The target is a radical SAM protein from Helicobacter.

Target sequence: MMHFKKIYIELSDICGLQCSFCPNQKAVRGLMSQELFAKIVRQIRGKCHRVCLHILGDPCRIKNLKEYLDILRQNDLSVDLVTSGFYLKDKESLLHPAIHQIAFSLDAGFDKNNPTKEGYLQDILEFCDFKRKQQNKIFINLRVQDTTLKRIPLQQIFDFFKKTIPNDFKTFERIKLDEYIFLNITKTFIWADLKMQNICHTKKCHALKEQIGILSNGIVVPCCIDTQGEIALGNVNKQSLDEILSSKRAIAIKKGFEQNIAIEELCKRCHFPTTRSSN

Starting binder: MEEWEKILLEIFKSLDDDLEEIIHFFPGTLTVREDDYKFTYKFDEGKVYVYNEDGKLIASKDVEEVEELVR

Modelled complex:
Amino acid sequence: MMHFKKIYIELSDICGLQCSFCPNQKAVRGLMSQELFAKIVRQIRGKCHRVCLHILGDPCRIKNLKEYLDILRQNDLSVDLVTSGFYLKDKESLLHPAIHQIAFSLDAGFDKNNPTKEGYLQDILEFCDFKRKQQNKIFINLRVQDTTLKRIPLQQIFDFFKKTIPNDFKTFERIKLDEYIFLNITKTFIWADLKMQNICHTKKCHALKEQIGILSNGIVVPCCIDTQGEIALGNVNKQSLDEILSSKRAIAIKKGFEQNIAIEELCKRCHFPTTRSSN
Amino acid sequence: MEEWEKILLEIFKSLDDDLEEIIHFFPGTLTVREDDYKFTYKFDEGKVYVYNEDGKLIASKDVEEVEELVR
Repeated sequence: MMHFKKIYIELSDICGLQCSFCPNQKAVRGLMSQELFAKIVRQIRGKCHRVCLHILGDPCRIKNLKEYLDILRQNDLSVDLVTSGFYLKDKESLLHPAIHQIAFSLDAGFDKNNPTKEGYLQDILEFCDFKRKQQNKIFINLRVQDTTLKRIPLQQIFDFFKKTIPNDFKTFERIKLDEYIFLNITKTFIWADLKMQNICHTKKCHALKEQIGILSNGIVVPCCIDTQGEIALGNVNKQSLDEILSSKRAIAIKKGFEQNIAIEELCKRCHFPTTRSSN
Repeated sequence: MEEWEKILLEIFKSLDDDLEEIIHFFPGTLTVREDDYKFTYKFDEGKVYVYNEDGKLIASKDVEEVEELVR
């Protein structure tokens, strides 16, 4: 039986933002039905312990998120959430016992392509306080990309937690702000794209060994980087997950990476973790 | 279990997906500050190095071993 470190299940590809660091989307897939989600969850039991509810989209935009989280909890699966923080009206669902950690992509609130949201950062910080008052053990990761860092009001963040910005702040990629609450500073990476001219046949990758992705329309992909389903291994509406993962295409990709070889054209054009330059 | 060991386990339990991917694939280093300790991940070596508040190296661990403890 295959075991994965995590499985990405895209609940929805709709986020309502135009972040400069996100890939362009060709076609909308919409919201994964609760019926399809439950079918997937039954098939991934015993294959992983951790699910990420994003590939594209923002799970916090989903009004009935709690119902999806209930399904995961009932199957003993823990959840990683990533959200822009623009949709924090349902704070109770964000403290659901299935949730292991929430990453707030602060980049979204300070991206030049997105509208200014009054009180954006303060609302996220107040959610952190709401969580602390509940003595909740969910990890909060405040995520900042290096290309956005100078637009982020770091003083407001540190003041909220009654901390001083360290003199050597620039030497760290992660700083603990409070119990269960962290600031992560990472580099913006370049998304894989079939139109990219630079190719690399040799690379280390854990797709289909340690992770897979399932798009909101049921298409299975090797990893979370294939946001468009360019490597569509099958569809869980039509086939079992085991059938899809045993397909010739899936086996070929997996065997290729066991020898550090990318066989798929998208994978040859995937330069993760290559970072985006400051330009 | 020493304090820095508990902190190291917490770091691995608390990573978001983005940072978790980076610590396994980035050529170079990643440095984490938690409490009075500094943890430097060197991906070419597959190791994390632990420094105390005085900047003295006090331990090193294989990343794979730590990950097995938190699975």

Every structure and every change in binding here comes from computation, not measurement.

Q: The starting binder is our reference, the design to beat. Its Ser14 hydrogen-bonds to the target's Asn141 and Arg174, and its Phe26 rests on the target's Pro273. Do glutamate in place of Ser14 and valine in place of Phe26 weaken or strengthen predicted binding?

A: They weaken it greatly. No reliable pose emerges, so contacts cannot show which swap is responsible.

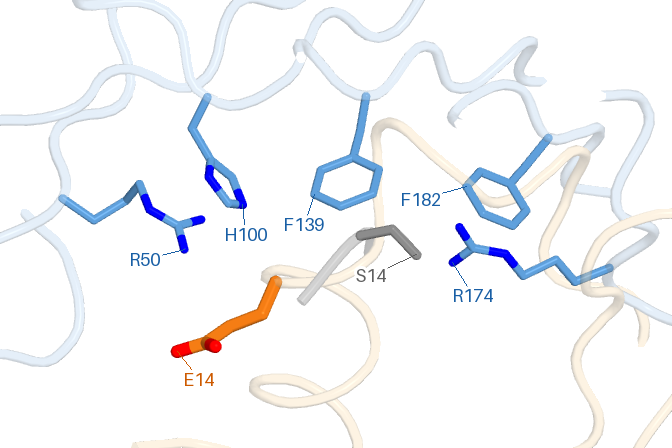
Glutamate at 14, overlaid on the reference pose near Phe139 and Arg174, with old side chains gray, new ones orange and target residues blue. Here and below, any dashes link polar atoms that lie close in one sampled model; only those that persist from model to model count as bonds in the text.

Q: The binder's Thr31 pairs backbones with the target's Glu173, and Val32 touches the target's Arg174. Would you say proline in place of Thr31, with isoleucine in place of Val32, hurts or helps predicted binding?

A: It hurts badly. The binder shifts, and although isoleucine still meets Arg174, proline only grazes the target. Lacking a backbone NH, it probably disrupts the strand pairing.

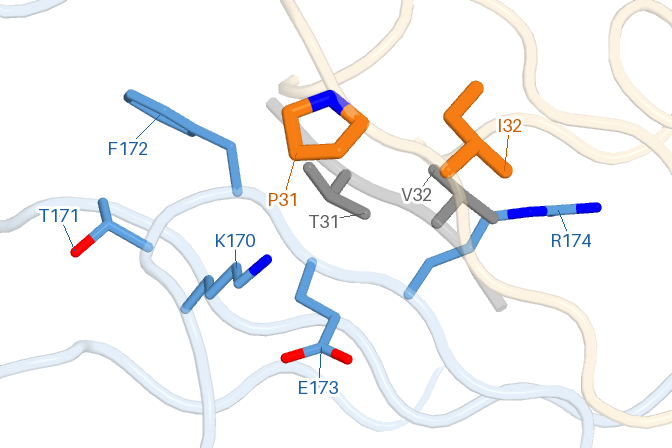
Proline at 31 and isoleucine at 32, by the target's Phe172, Glu173 and Arg174.

Q: The binder's Leu19 lies against the target's Asn184. Plainly, does methionine in place of Leu19, with isoleucine in place of the strand's Thr31, help or harm predicted binding?

A: It harms it severely. The binder finds no dependable placement, leaving the cause unclear.

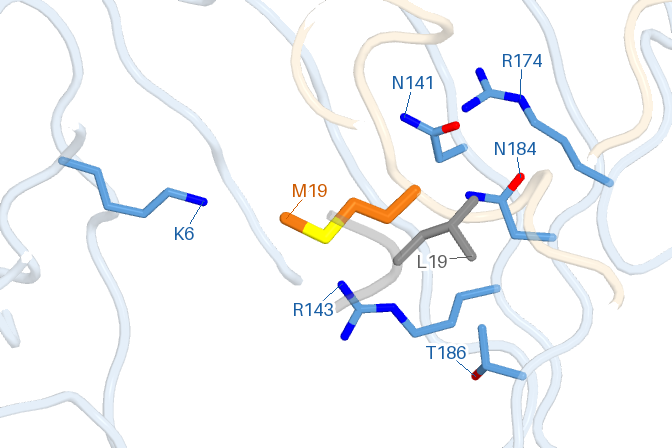
Methionine at 19, overlaid on the reference pose near the target's Asn184.

Q: The binder's Asp16 forms a salt bridge with the target's Arg143, and Phe25 contacts the target's His206 and Pro273. Do valine in place of Asp16 and histidine in place of Phe25 weaken or strengthen modelled binding?

A: They weaken it sharply. The pose moves, valine holds nothing steadily, and histidine just brushes the target's Arg276. Losing the charge pair plausibly contributes.

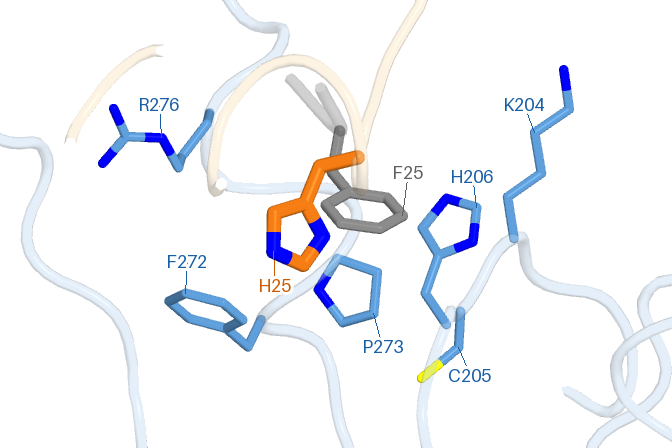
Histidine at 25, with the target's His206, Pro273 and Arg276.

Q: The binder's Glu20 pairs with the target's Lys5 and Lys6, while Glu21 hydrogen-bonds to the target's His206 and Gln211. Should tryptophan in place of Glu20, with glutamine in place of Glu21, hurt or help?

A: It is predicted to hurt considerably. The binder shifts and neither newcomer keeps a stable contact. Tryptophan cannot supply the negative charge those lysines likely favor.

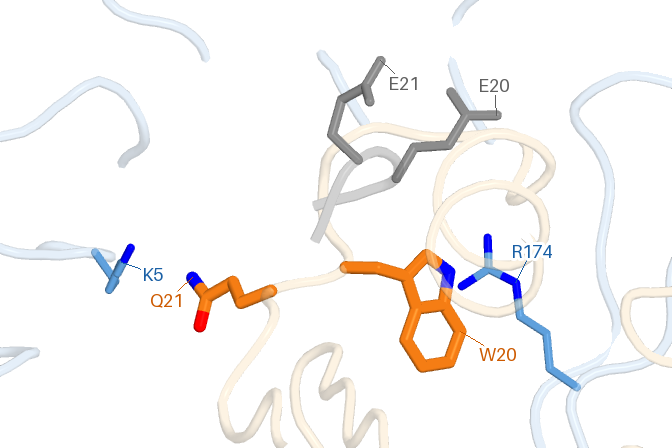
Tryptophan at 20 and glutamine at 21, with the target's Lys5 and Arg174 and the old binder overlaid on the new pose.

Q: The binder's Ser14 also nestles against the target's Phe139 and Phe182, and Phe25 meets His206 there. Do histidine in place of Ser14 and tyrosine in place of Phe25 help or harm predicted binding?

A: They harm it. In a different pose, histidine touches the target's Phe139 and Tyr180, and tyrosine hydrogen-bonds to its Arg143. Serine's hydrogen bonds are gone, perhaps because a ring cannot fit its place.

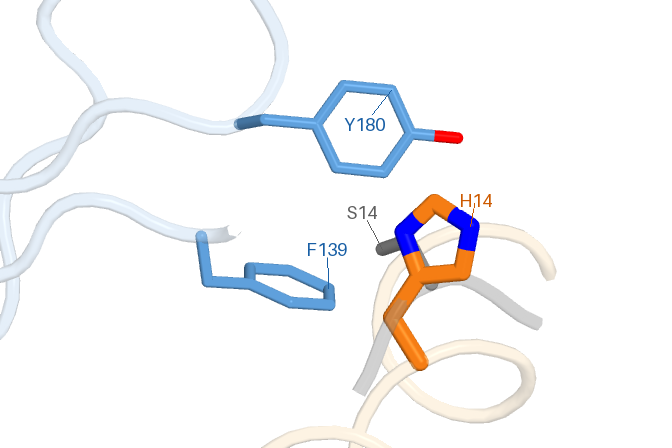
Histidine at 14 by the target's Phe139 and Tyr180, with the old binder overlaid on the new pose.

Q: The binder's Arg33 pairs backbones with the target's Arg174 and Lys176, and Glu34 makes a salt bridge to that lysine. Do tyrosine in place of Arg33 and tryptophan in place of Glu34 weaken or strengthen computed binding?

A: They weaken it. The backbone pairing survives a shift, and tyrosine hydrogen-bonds to the target's Asp168. But Lys176 loses its bridges to binder positions 10 and 34, and a new one from the binder's Asp35 apparently cannot compensate.

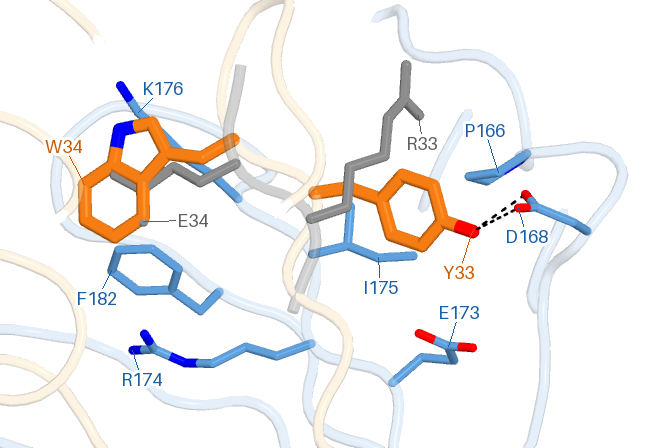
Tyrosine at 33 and tryptophan at 34, near the target's Asp168, Lys176 and Phe182.

Q: The binder's Thr31 and Arg33 both lean on the target's Phe172. Would leucine in place of Thr31, with methionine in place of Arg33, hurt or help predicted binding?

A: It hurts greatly. No trustworthy pose forms, so the reason stays open.

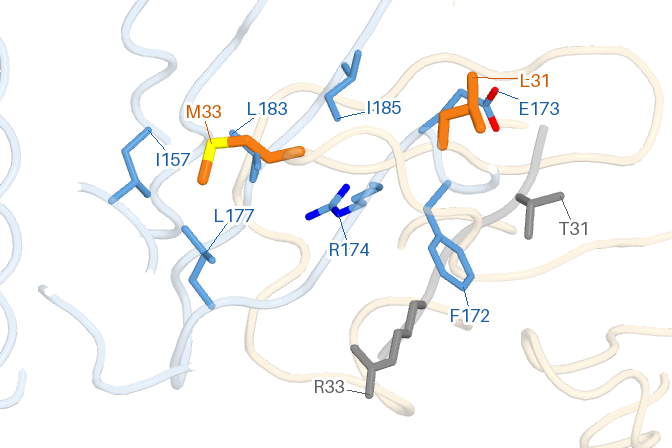
Leucine at 31 and methionine at 33, overlaid on the reference pose near the target's Phe172 and Arg174.

Q: The binder's Leu19 touches the target's Asn184, and Glu21 reaches its His206, Gln211 and Phe272. Do glutamate in place of Leu19 and aspartate in place of Glu21 help or harm modelled binding?

A: They harm it. Glutamate gains a salt bridge to the target's Arg174, but the shorter aspartate keeps only Phe272. The binder's Asp17 also loses its hydrogen bond to the target's His54. Which change matters is uncertain.

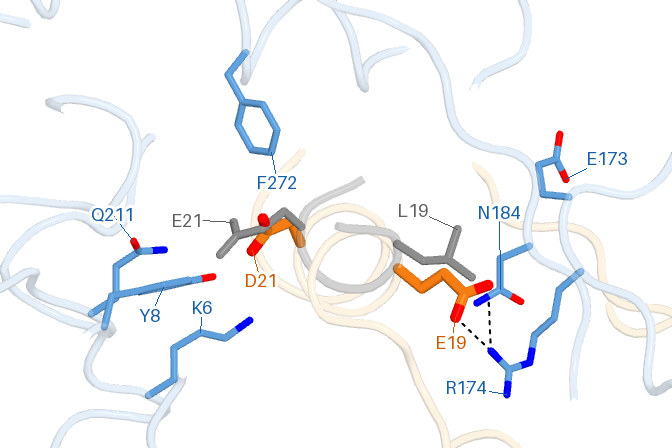
Glutamate at 19 and aspartate at 21, with the target's Arg174, Asn184 and Phe272.

Q: The binder's Asp16 and Asp17 both pair with the target's Arg143. Does glutamate in place of each weaken or strengthen predicted binding?

A: It weakens it drastically. The binder shifts, both bridges vanish, and the glutamates lie toward the target's Gln101. The charge is unchanged, so length seems to matter.

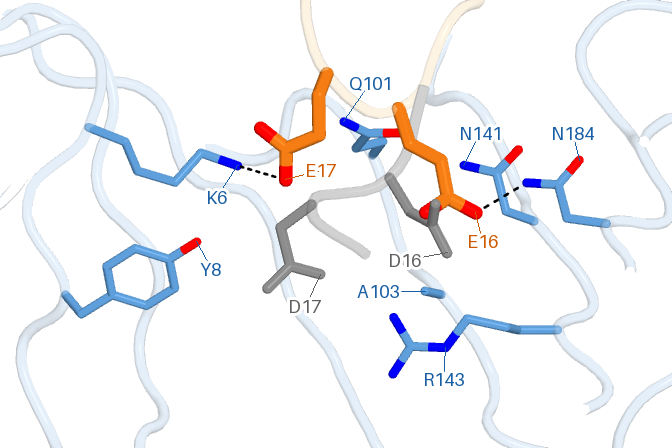
Glutamates at 16 and 17, near the target's Gln101, Asn141 and Arg143.

Q: The binder's Phe26 covers the target's Pro273, and Arg33 lies along its Pro166 and Phe172. Should aspartate in place of Phe26, with glutamine in place of Arg33, hurt or help?

A: It is expected to hurt badly. Aspartate pairs with the target's Arg276, while glutamine keeps only the backbone bonds. The lost packing may outweigh the new charge pair.

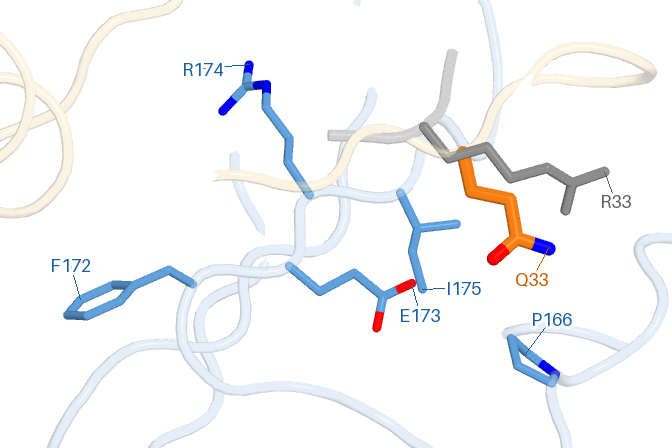
Glutamine at 33, with the target's Pro166, Phe172 and Arg174.

Q: The binder's Leu19 sits against the target's Asn184, and Glu21 bonds to its His206 and Gln211. Does glutamine in place of each help or harm predicted binding?

A: It helps greatly, and this becomes the reference. Gln19 hydrogen-bonds to Asn184 and the backbone of the target's Ile185, which leucine's side chain cannot do. Gln21 lies against the target's Phe272 and Arg276. Neither earns sole credit, but Gln21's presence here casts suspicion on the tryptophan it accompanied earlier.

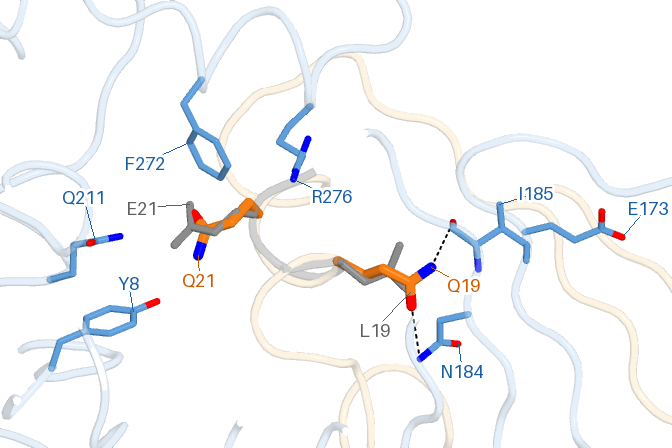
Glutamines at 19 and 21, with the target's Asn184, Ile185, Phe272 and Arg276.

Q: The binder's Glu10 pairs with the target's Lys176, and Ser14 bonds to its Asn141 and Arg174. Do lysine in place of Glu10 and phenylalanine in place of Ser14 weaken or strengthen computed binding?

A: They weaken it severely, leaving no credible pose. Lysine may repel Lys176, and phenylalanine may be too bulky.

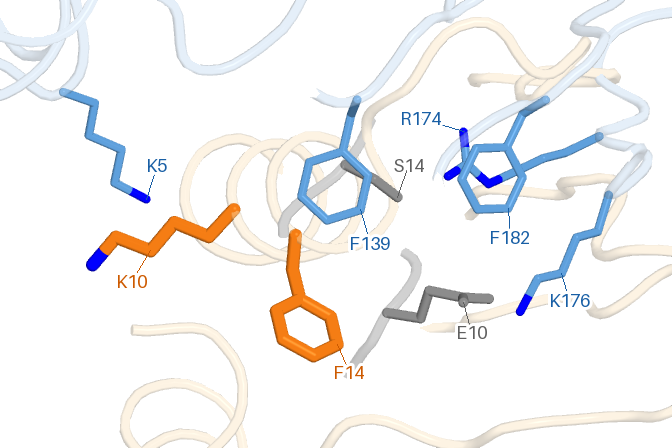
Lysine at 10 and phenylalanine at 14, overlaid on the reference pose near the target's Lys176 and Phe139.

Q: The binder's Asp18 now bonds to the target's Thr186 and Arg276, and Thr31 pairs backbones with its Phe172 and Arg174. Would valine in place of Asp18, with tyrosine in place of Thr31, hurt or help predicted binding?

A: It hurts. Tyrosine preserves the pairing, but valine merely touches the target's Arg143 and Thr186. The missing salt bridge to Arg276 is a plausible cost.

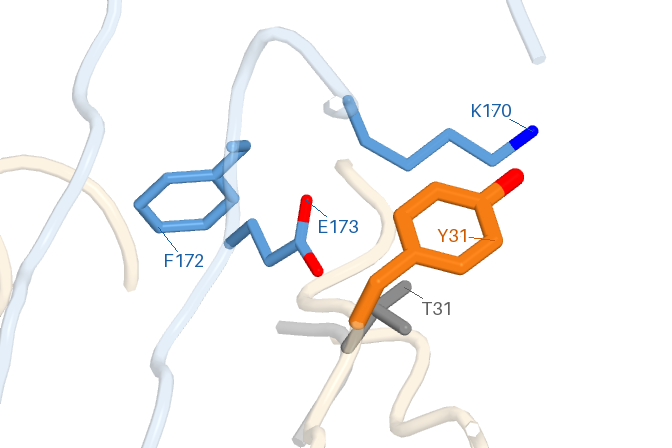
Tyrosine at 31, by the target's Lys170, Phe172 and Glu173.

Q: The binder's Gln19 bonds to the target's Asn184 and Ile185, and Phe25 spreads across its His206, Phe272 and Pro273. Do glutamate in place of Gln19 and leucine in place of Phe25 help or harm modelled binding?

A: Neither, really, so the reference stands. Glutamate pairs with the target's Arg174, perhaps offsetting the lost hydrogen bonds and leucine's smaller footprint on the target's Cys205 and His206.

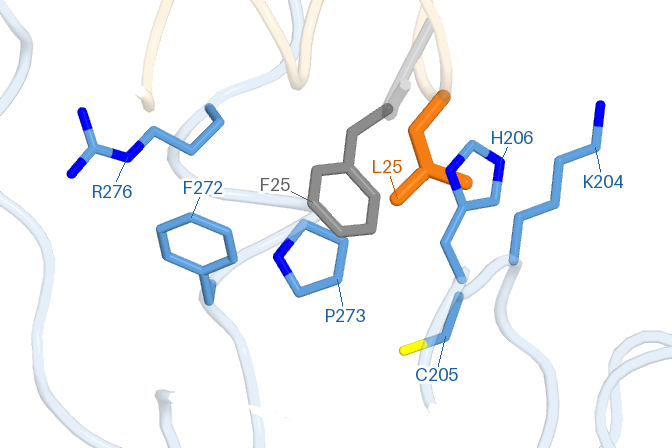
Leucine at 25, with the target's Cys205, His206 and Phe272.

Q: The binder's Leu15 touches the target's Arg174 and bonds through its backbone to Gln101, while His24 meets the target's Lys5, His206 and Glu210. Do proline in place of Leu15 and tyrosine in place of His24 weaken or strengthen predicted binding?

A: They strengthen it, and both join the reference. Proline keeps the Gln101 bond, and tyrosine retains only Lys5. The contacts hardly explain the gain, though proline may stiffen the loop.

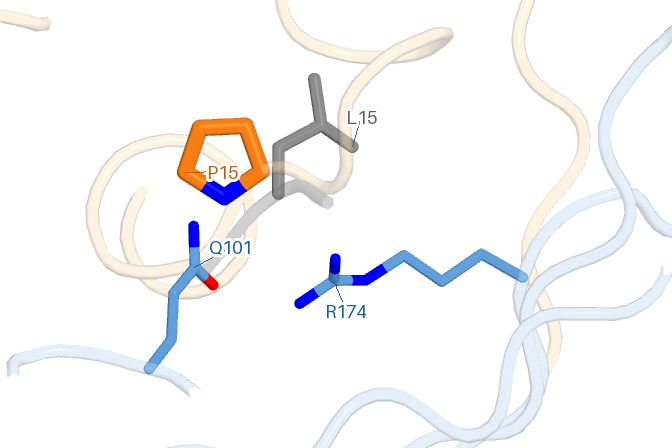
Proline at 15, near the target's Gln101 and Arg174.

Q: The binder's Tyr24 touches the target's Lys5, and Lys38 pairs with its Asp168. Should arginine in place of Tyr24, with phenylalanine in place of Lys38, hurt or help?

A: It is predicted to hurt greatly. The binder shifts, phenylalanine finds no lasting partner, and the binder's Asp17 lets go of the target's Arg143. Arginine still touches Lys5, where like charges may be unwelcome.

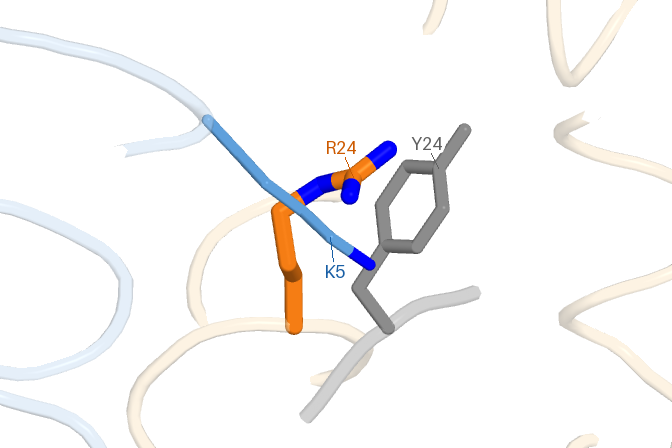
Arginine at 24, beside the target's Lys5.

The best design carries Pro15, Gln19, Gln21 and Tyr24, and is predicted to bind far better than the start, with a confidently modelled interface.

Final binder: MEEWEKILLEIFKSPDDDQEQIIYFFPGTLTVREDDYKFTYKFDEGKVYVYNEDGKLIASKDVEEVEELVR

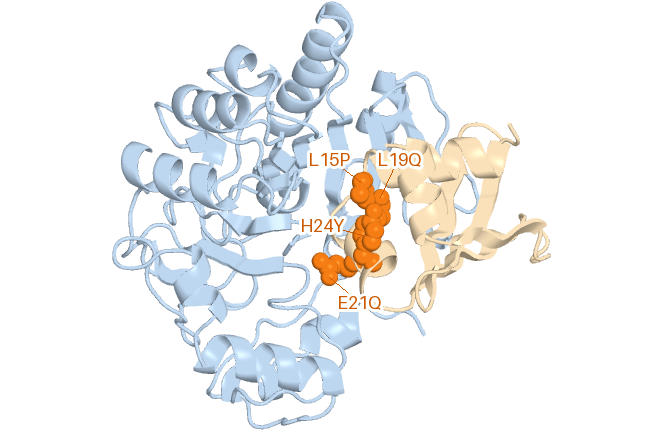
The final complex, target pale blue and binder pale orange, with changed side chains as orange spheres.

What does this target want? Every step pairs swaps, so lessons about single positions remain inferences. The predictions favor a binder strand, residues 31 to 33, paired with the target's backbone from Glu173 to Lys176, retaining Thr31 and Arg33. They favor acids facing the target's positive charges: Glu10 and Glu34 at Lys176, short Asp16 and Asp17 at Arg143, Asp18 at Arg276, and Glu20 at Lys6. The binder's Lys38 answers the target's Asp168.

Elsewhere on the binder, they favor small Ser14 followed by proline, glutamines at 19 and 21, tyrosine at 24, and Phe26 against the target's Pro273. Position 25 may tolerate leucine, and 19 glutamate. They disfavor larger residues at 14, proline in the strand, and trading charged partners for hydrophobic side chains.